The starting design is a 112-residue nanobody that finds no well-defined position on its target, an Rrf2 family transcriptional regulator from Oscillospiraceae. Every structure and binding outcome here is computed, and none is measured.

Target sequence: MRISAKGRYAIAALLRMAQAGSDTIVNVTRLSADLGISHIYLEQVFSLLKRSQLVVSIKGAQGGYRLSCRPEQIRVLDILRATDSALFERPGKTLGPDAQDAEAALDLVAARLQKAVEEVLAGITLVDLQEEAARSQGNYMFFI

Starting nanobody: EVQLVESGGGLVQAGGSLRLSCVASGITLSDSLNAWYRQPPGNERDWVATIYKGSALYADSVKGRFTVSRDNAKNTLYLQMNSLEPEDTATYYCWDRDAQIWGQGTLVTVSS

Modelled complex:
């Protein structure tokens, strides 16, 4: 199971925005340098996040993006729906019209898998990711 | 059927007030994050306010003038708009995150 590159970059970008504060405008050029992600690719990621109502664009020379809700209100489910919509789409019919009973059985498997994935991702918030990042830094500092 | 229905829009003079309502059916608003957006004529849809479990965020352009609230018993989202300006003229939409749905919108026209 794989999260796309855009999914991974979206999570990283939103983590940085949450660390900066929910009211803070984050400059894409500065974020690009911090994360080591090309400016053009990061703009594509933010376009997806904006369309999914996770961020608000701020125009002008002092512009960038900011969060549209608090980090504890942003679920990993919301982020991946924006960047990895294929994970949440039902496959098209795979069998012929005379195999509707088998197609119904396949739909049961797909529905249960999709529900399980959605439940897991809805249980992880951007705050949970902030805490994990802080825990990783604490472990590193303890080791040194 | 799952739907959101906005109401309360209309024509109001600058400096006036309006209260918008968004009634949900087929879903429970209190389980989800809800938001108000607006689309000025000829422009893209802009974020106005977000509410989740009594915590609210506002666009800078409406802070101090608009208040988002929710009545969970009536399953209704509200937007109280005070000190209205001509720039607030737009179609206002409510949105529910868990259902991923929009209302059909209610038009607010602020005249000078």
């Amino acid at each position: 199971m794989r999260i796309s590159a855009k999914g991974r970059y979206a999570i990283a970008a939103l983590l940085r925005m949450a660390q900066a504060g929910s009211d803070t405008i984050v400059n894409v050029t500065r974020l690009s340098a911090d994360l080591g992600i090309s400016h053009i690719y990061l703009e594509q990621v933010f376009s997806l996040l904006k369309r999914s109502q996770l961020v608000v664009s701020i125009k002008g020379a002092q512009g960038g993006y900011r969060l549209s809700c608090r980090p504890e209100q942003i679920r990993v489910l919301d982020i991946l729906r924006a960047t990895d919509s294929a994970l949440f789409e039902r496959p098209g019919k795979t069998l012929g019209p005379d195999a509707q009973d088998a197609e119904a059985a396949l739909d049961l498997v797909a529905a249960r898998l999709q529900k399980a994935v959605e439940e897991v991702l809805a249980g992880i918030t951007l705050v949970d990711l902030q805490e994990e990042a802080a825990r990783s830094q604490g472990n590193y500092m303890f080791f040194i | 059927e799952v739907q959101l229905v906005e109401s309360g829009g209309g024509l109001v003079q600058a400096g006036g007030s309006l209260r918008l309502s968004c009634v949900a059916s087929g879903i429970t608003l209190s389980d989800s994050l809800n938001a108000w957006y607006r689309q000025p004529p000829g422009n893209e849809r802009d974020w106005v306010a977000t509410i989740y479990k009594g915590s609210a965020l506002y666009a800078d352009s409406v802070k101090g003038r608009f208040t988002v609230s929710r009545d969970n018993a009536k399953n209704t989202l509200y937007l109280q708009m005070n000190s209205l300006e001509p720039e607030d003229t737009a179609t206002y939409y409510c949105w529910d995150r868990d259902a991923q749905i929009w209302g059909q919108g209610t038009l607010v026209t602020v005249s000078s």

Residues are numbered sequentially along each chain, not by an antibody scheme. Each trial modifies the baseline, the best design so far.

## Trial 1: Position 55

Aspartate goes in place of Ser55 in the binder's CDR2 loop, where no contacts can yet be assigned. The substitution is predicted to stabilize the complex and enters the baseline.

The nanobody now takes a defined position. Asp55 rests against target Arg70, forms a salt bridge with it and hydrogen-bonds to target Gln73. These attractions probably outweigh repulsion from the target's nearby Glu72.

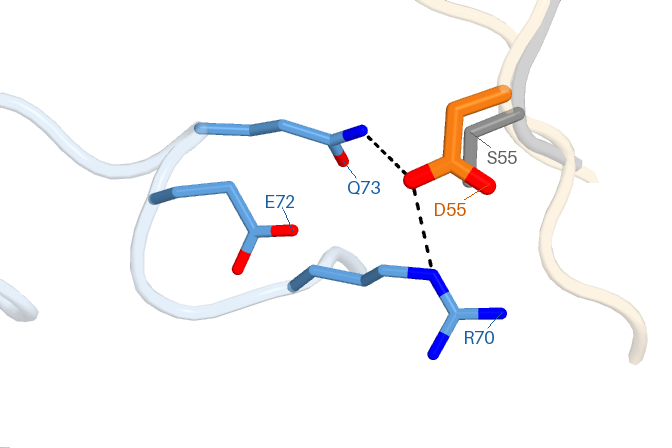
Aspartate in place of Ser55 near target Arg70, Glu72 and Gln73, with the old side chain gray, the new one orange and target residues blue. Here and below, any dashes link polar atoms that lie close in one sampled model; the text counts only contacts that most of the models share.

## Trial 2: Positions 57 and 95

Valine goes in place of CDR2's Leu57, which touches target Cys69, and leucine in place of CDR3's Trp95, which lies against target Gln53. In prediction, this looks like a large step backward.

No reliable placement remains. Both side chains shrink, so lost packing is plausible, though neither can be blamed individually.

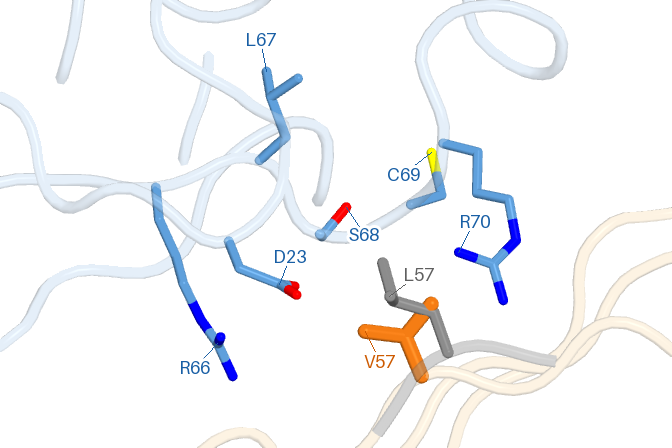
Valine in place of Leu57, with target Asp23 and Arg66 through Arg70.

## Trial 3: Position 57

Tyrosine in place of Leu57 changes the side chain that meets target Cys69. Against the baseline, it likely loses on predicted binding, so leucine stays.

The binding arrangement becomes uncertain. Perhaps the loop, as it stands, cannot seat the larger ring.

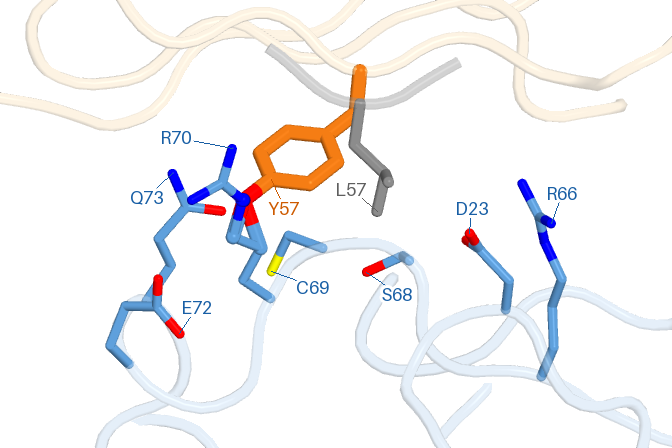
Tyrosine in place of Leu57, with target residues including Asp23, Arg66 and Cys69.

## Trial 4: Positions 52 and 97

Arginine goes in place of Tyr52 in CDR2, and isoleucine in place of Arg97 in CDR3. Tyr52 leans on target Gln73, while Arg97 hydrogen-bonds to that residue's backbone and forms a salt bridge with target Asp78. The pair destabilizes the modelled complex and is dropped.

Arg52 takes over the hydrogen bond and salt bridge, and Ile97 touches target Leu54 and Asp78. Some contacts form elsewhere, but binder Glu44 loses its salt bridge to target Lys50. Relocating the positive charge appears to be an imperfect exchange.

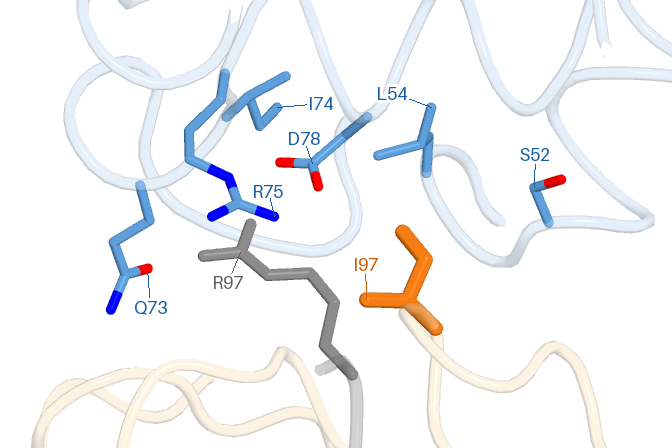
Isoleucine in place of Arg97, with target residues including Leu54, Gln73 and Asp78.

## Trial 5: Positions 56 and 57

Arginine goes in place of Ala56, whose backbone hydrogen-bonds to target Arg70, and glycine in place of Leu57, beside target Cys69. The computed result is a major setback.

The nanobody has no settled position. Glycine removes packing and adds flexibility, while arginine may be repelled by target Arg70; either could contribute.

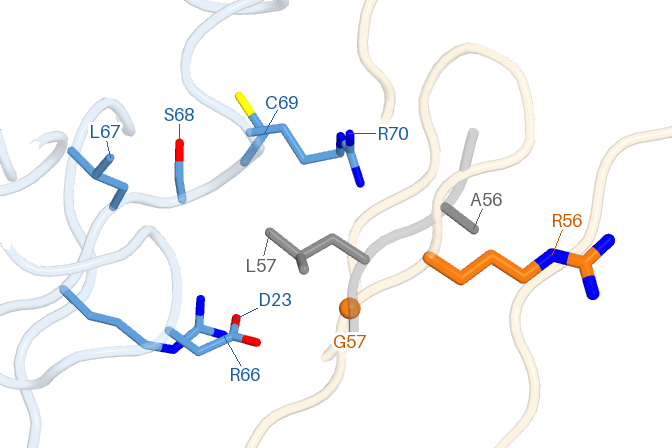
Arginine in place of Ala56 and glycine in place of Leu57, with target Asp23 and Arg66 through Arg70.

## Trial 6: Positions 56 and 57

Proline goes in place of Ala56 and tyrosine in place of Leu57, again at the contacts with target Arg70 and Cys69. The pair likely wins on predicted binding, and both join Asp55 in the baseline.

Pro56 keeps the backbone hydrogen bond. Tyr57 lies along target Ser68, Cys69 and Arg70 and hydrogen-bonds to target Asp23, Arg66 and the Ser22 backbone. Meanwhile, binder Trp47 parts from target Arg66, and Asp55 loses its bond to target Gln73.

Tyrosine alone fares worse in trial 3, so its value depends on its neighbor. Proline restricts the backbone and may hold the loop in a shape that lets the ring fit.

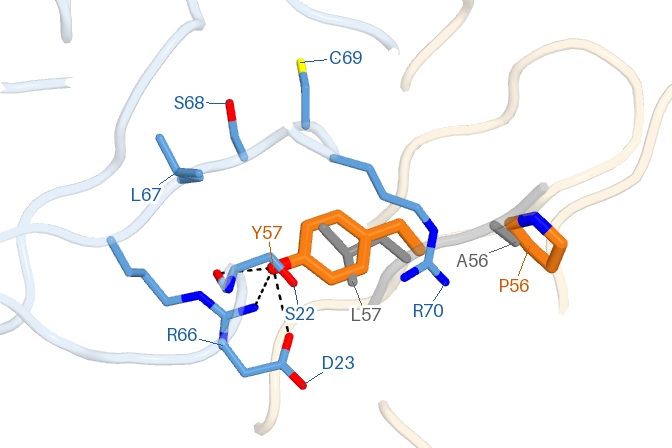
Proline in place of Ala56 and tyrosine in place of Leu57, with target Ser22, Asp23 and Arg66 through Arg70.

## Trial 7: Positions 55 and 97

Glutamate goes in place of Asp55 and lysine in place of Arg97, the salt-bridge partners of target Arg70 and Asp78 respectively. Together they are predicted to destabilize the complex greatly.

No dependable arrangement emerges. Both charges are preserved, which suggests that side-chain length or shape matters at one or both sites.

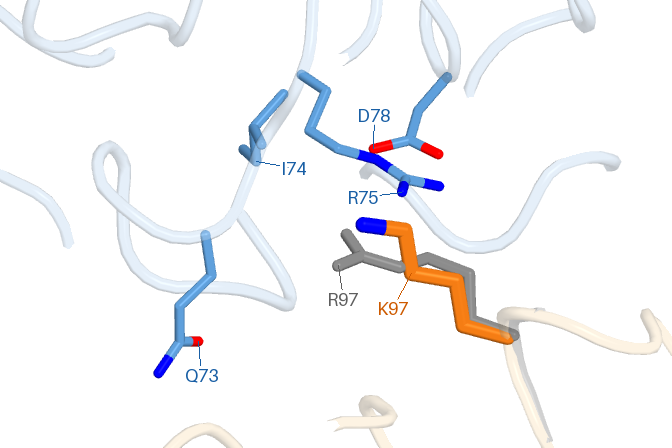
Lysine in place of Arg97, overlaid on the earlier design's pose, with target Gln73, Ile74, Arg75 and Asp78.

## Trial 8: Positions 54 and 57

Aspartate goes in place of CDR2's Gly54, which has no consistent target contact, and glutamate in place of Tyr57, which reaches target Ser22, Asp23 and Arg66. The modelled mutant looks much worse.

Its contacts cannot be assigned. Glutamate lacks the ring and may be repelled by target Asp23, although this trial does not separate the substitutions.

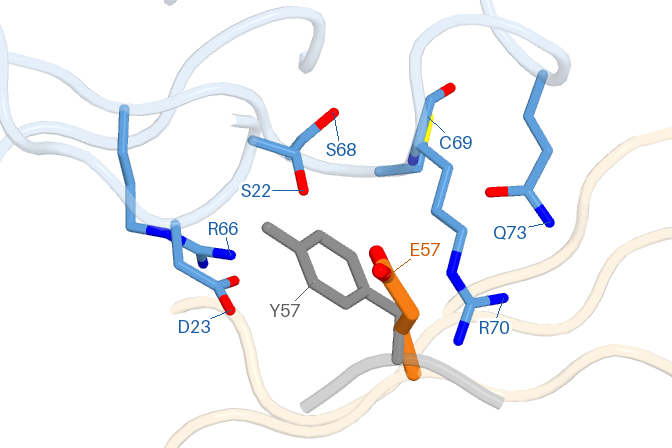
Glutamate in place of Tyr57, with target residues including Ser22, Asp23 and Arg66.

## Trial 9: Position 56

Serine goes in place of Pro56, whose backbone bonds to target Arg70. Against the baseline, it is expected to lose heavily on binding.

The placement becomes unreliable. Serine could offer the same backbone bond, so the result supports the idea that proline's rigidity helps accommodate Tyr57.

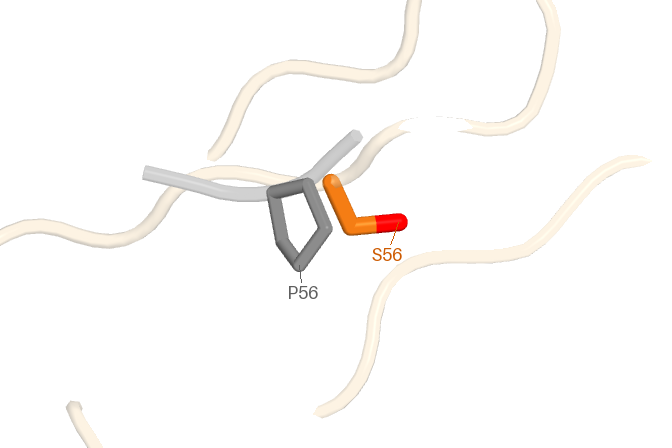
Serine in place of Pro56, with no target residue close enough to draw.

## Trial 10: Position 97

Lysine goes in place of Arg97, which engages target Asp78 and the Gln73 backbone. This substitution alone sharply destabilizes the computed complex.

No clear binding position survives. Arginine's broad, flat guanidinium group may span these partners better than lysine's single amine.

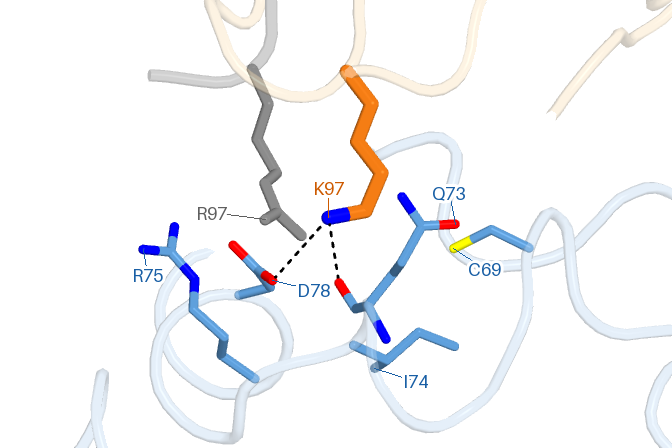
Lysine in place of Arg97, with target residues including Gln73, Arg75 and Asp78.

## Trial 11: Positions 57 and 97

Leucine goes in place of Tyr57, a hydrogen-bond partner of target Asp23 and Arg66, and methionine in place of Arg97, the partner of target Asp78. The prediction is a long step backward.

The nanobody no longer settles on the target, plausibly because neither hydrophobic side chain can reproduce the polar bonds it replaces.

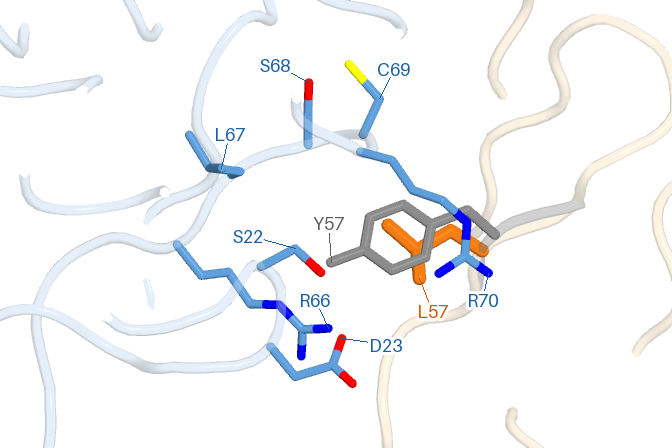
Leucine in place of Tyr57, with target Ser22, Asp23 and Arg66 through Arg70.

## Trial 12: Positions 55 and 57

Tyrosine goes in place of Asp55, which pairs with target Arg70, and lysine in place of Tyr57, which covers target Ser68 through Arg70. The variant likely loses on predicted binding by a wide margin.

Its position is unresolved. Removing an acid and adding a base probably suits the target's Arg66 and Arg70 poorly.

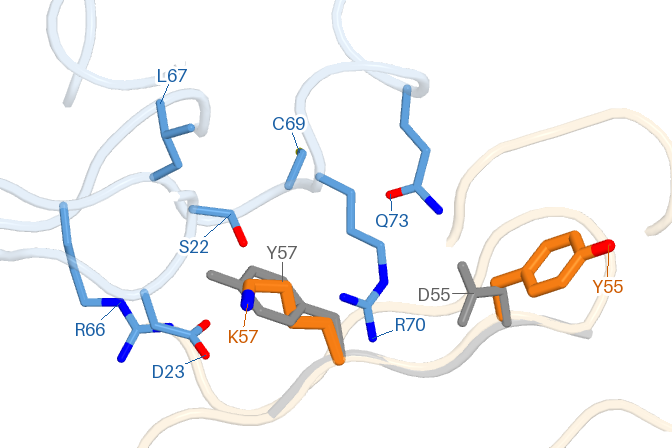
Tyrosine in place of Asp55 and lysine in place of Tyr57, overlaid on the earlier design's pose near target Asp23, Arg66 and Arg70.

## Trial 13: Positions 34 and 54

Methionine goes in place of Asn34 in CDR1, and aspartate in place of Gly54. Neither original residue touches the target consistently. The pair is predicted to stabilize the complex, and both enter the baseline.

The new residues make no steady target contact either, but Asp55 regains its hydrogen bond to target Gln73. An indirect effect on loop shape is possible, though the contacts do not reveal which substitution helps or how.

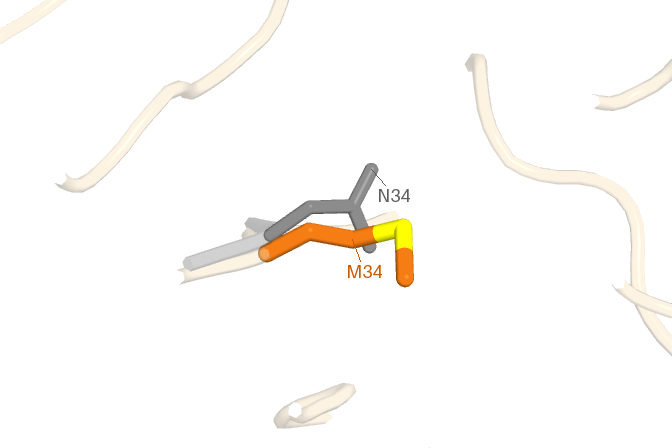
Methionine in place of Asn34, with no target residue near enough to show.

## Trial 14: Positions 55 and 57

Arginine goes in place of Asp55, which engages target Arg70 and Gln73, and glycine in place of Tyr57, which rests on target Ser22 and Ser68 through Arg70. The modelled mutant looks like a severe setback.

No trustworthy placement is found. Charge reversal beside target Arg70 and loss of the ring are both plausible causes.

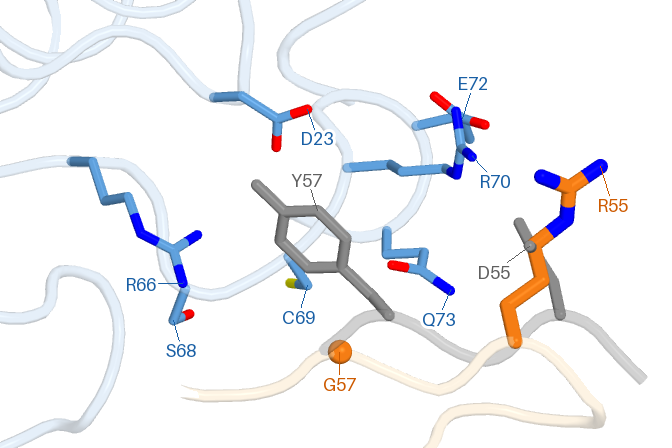
Arginine in place of Asp55 and glycine in place of Tyr57, with target residues including Cys69, Arg70 and Gln73.

## Trial 15: Position 97

Lysine goes in place of Arg97 on the current baseline, where arginine still meets target Gln73 and Asp78. It is expected to lose badly on binding.

Here lysine keeps the same contacts. Binder Leu33 gains contact with target Gln73, while Asp55 loses its hydrogen bond there. These small shifts do not readily explain so large a drop.

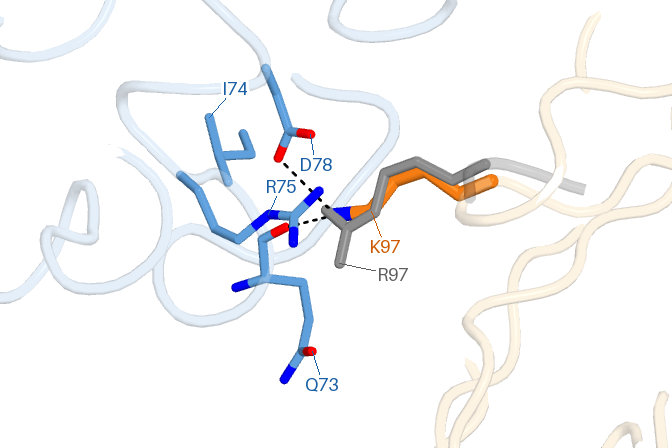
Lysine in place of Arg97, with target Gln73, Ile74, Arg75 and Asp78.

## Trial 16: Position 97

Asparagine goes in place of Arg97, the partner of target Asp78 and the Gln73 backbone. The predicted complex is strongly destabilized.

The interface is left undefined. Being short and neutral, asparagine cannot form the salt bridge and may not reach the backbone.

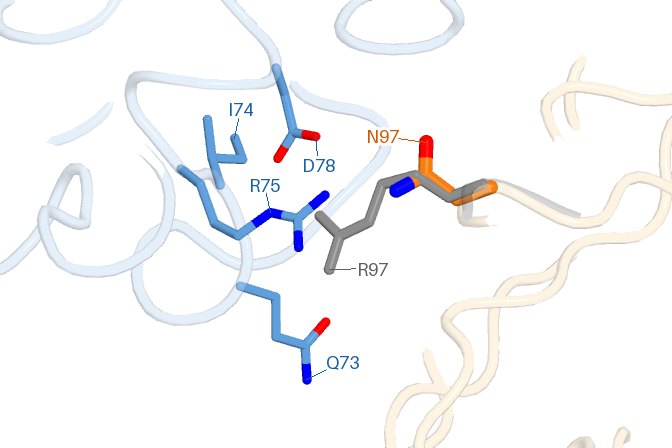
Asparagine in place of Arg97, overlaid on the earlier design's pose, with target Gln73, Ile74, Arg75 and Asp78.

## Trial 17: Positions 57 and 95

Histidine goes in place of Tyr57, which bonds to target Ser22, Asp23 and Arg66, and methionine in place of Trp95, beside target Gln53. In prediction, this looks like a big step backward, and the baseline stands.

The variant cannot be placed with confidence. Histidine may fall short of tyrosine's partners, and methionine lacks tryptophan's broad face, but their effects are not separated.

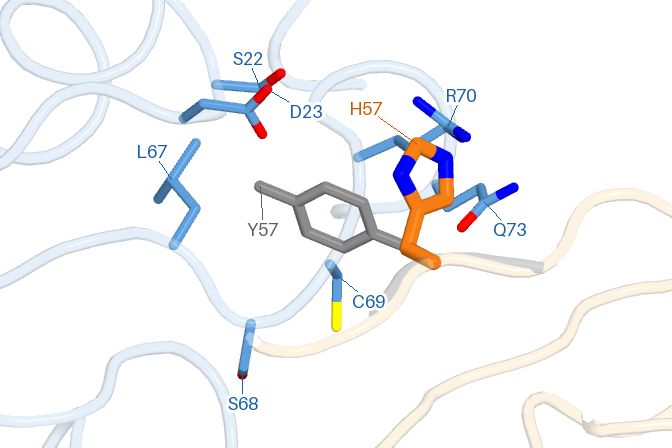
Histidine in place of Tyr57, overlaid on the earlier design's pose near target Ser22, Asp23 and Cys69.

## What the predictions favor

The best design comes from trial 13 and is predicted to bind far better than the start. It carries Met34, Asp54, Asp55, Pro56 and Tyr57.

Final nanobody: EVQLVESGGGLVQAGGSLRLSCVASGITLSDSLMAWYRQPPGNERDWVATIYKDDPYYADSVKGRFTVSRDNAKNTLYLQMNSLEPEDTATYYCWDRDAQIWGQGTLVTVSS

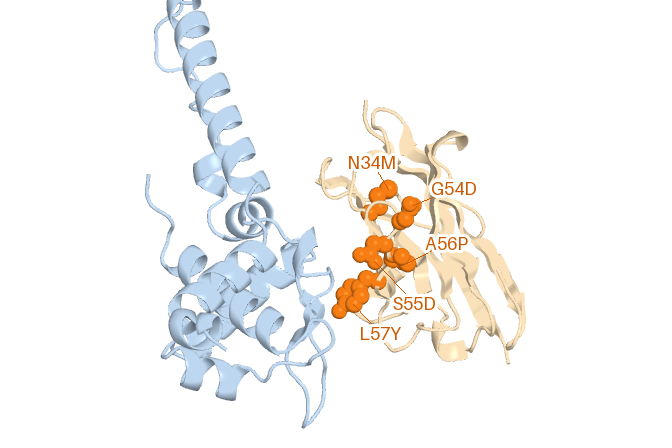
The final complex, with the target pale blue, the binder pale orange and side chains that differ from the start as orange spheres.

In CDR2, the predictions favor a short acid at 55 facing target Arg70, and tyrosine at 57, supported by proline at 56, to combine ring packing with hydrogen bonds. In CDR3, they favor arginine at 97 for target Asp78 and the Gln73 backbone. Met34 and Asp54 are favored as a pair, without steady target contacts.

Around this core, binder Tyr37, Trp95 and Trp102 lie against target Gln53, and binder Tyr52 against target Gln73. The binder's Glu44, Asp60 and Asp98 pair with target Lys50, Arg66 and Arg75 respectively. None of these supporting positions is tested alone.

The predictions argue against replacing Arg97, even with lysine, and against using Tyr57 without Pro56. With less certainty, because those substitutions come in pairs, they also discourage adding positive charge to CDR2 or shrinking the side chains at 57 and 95.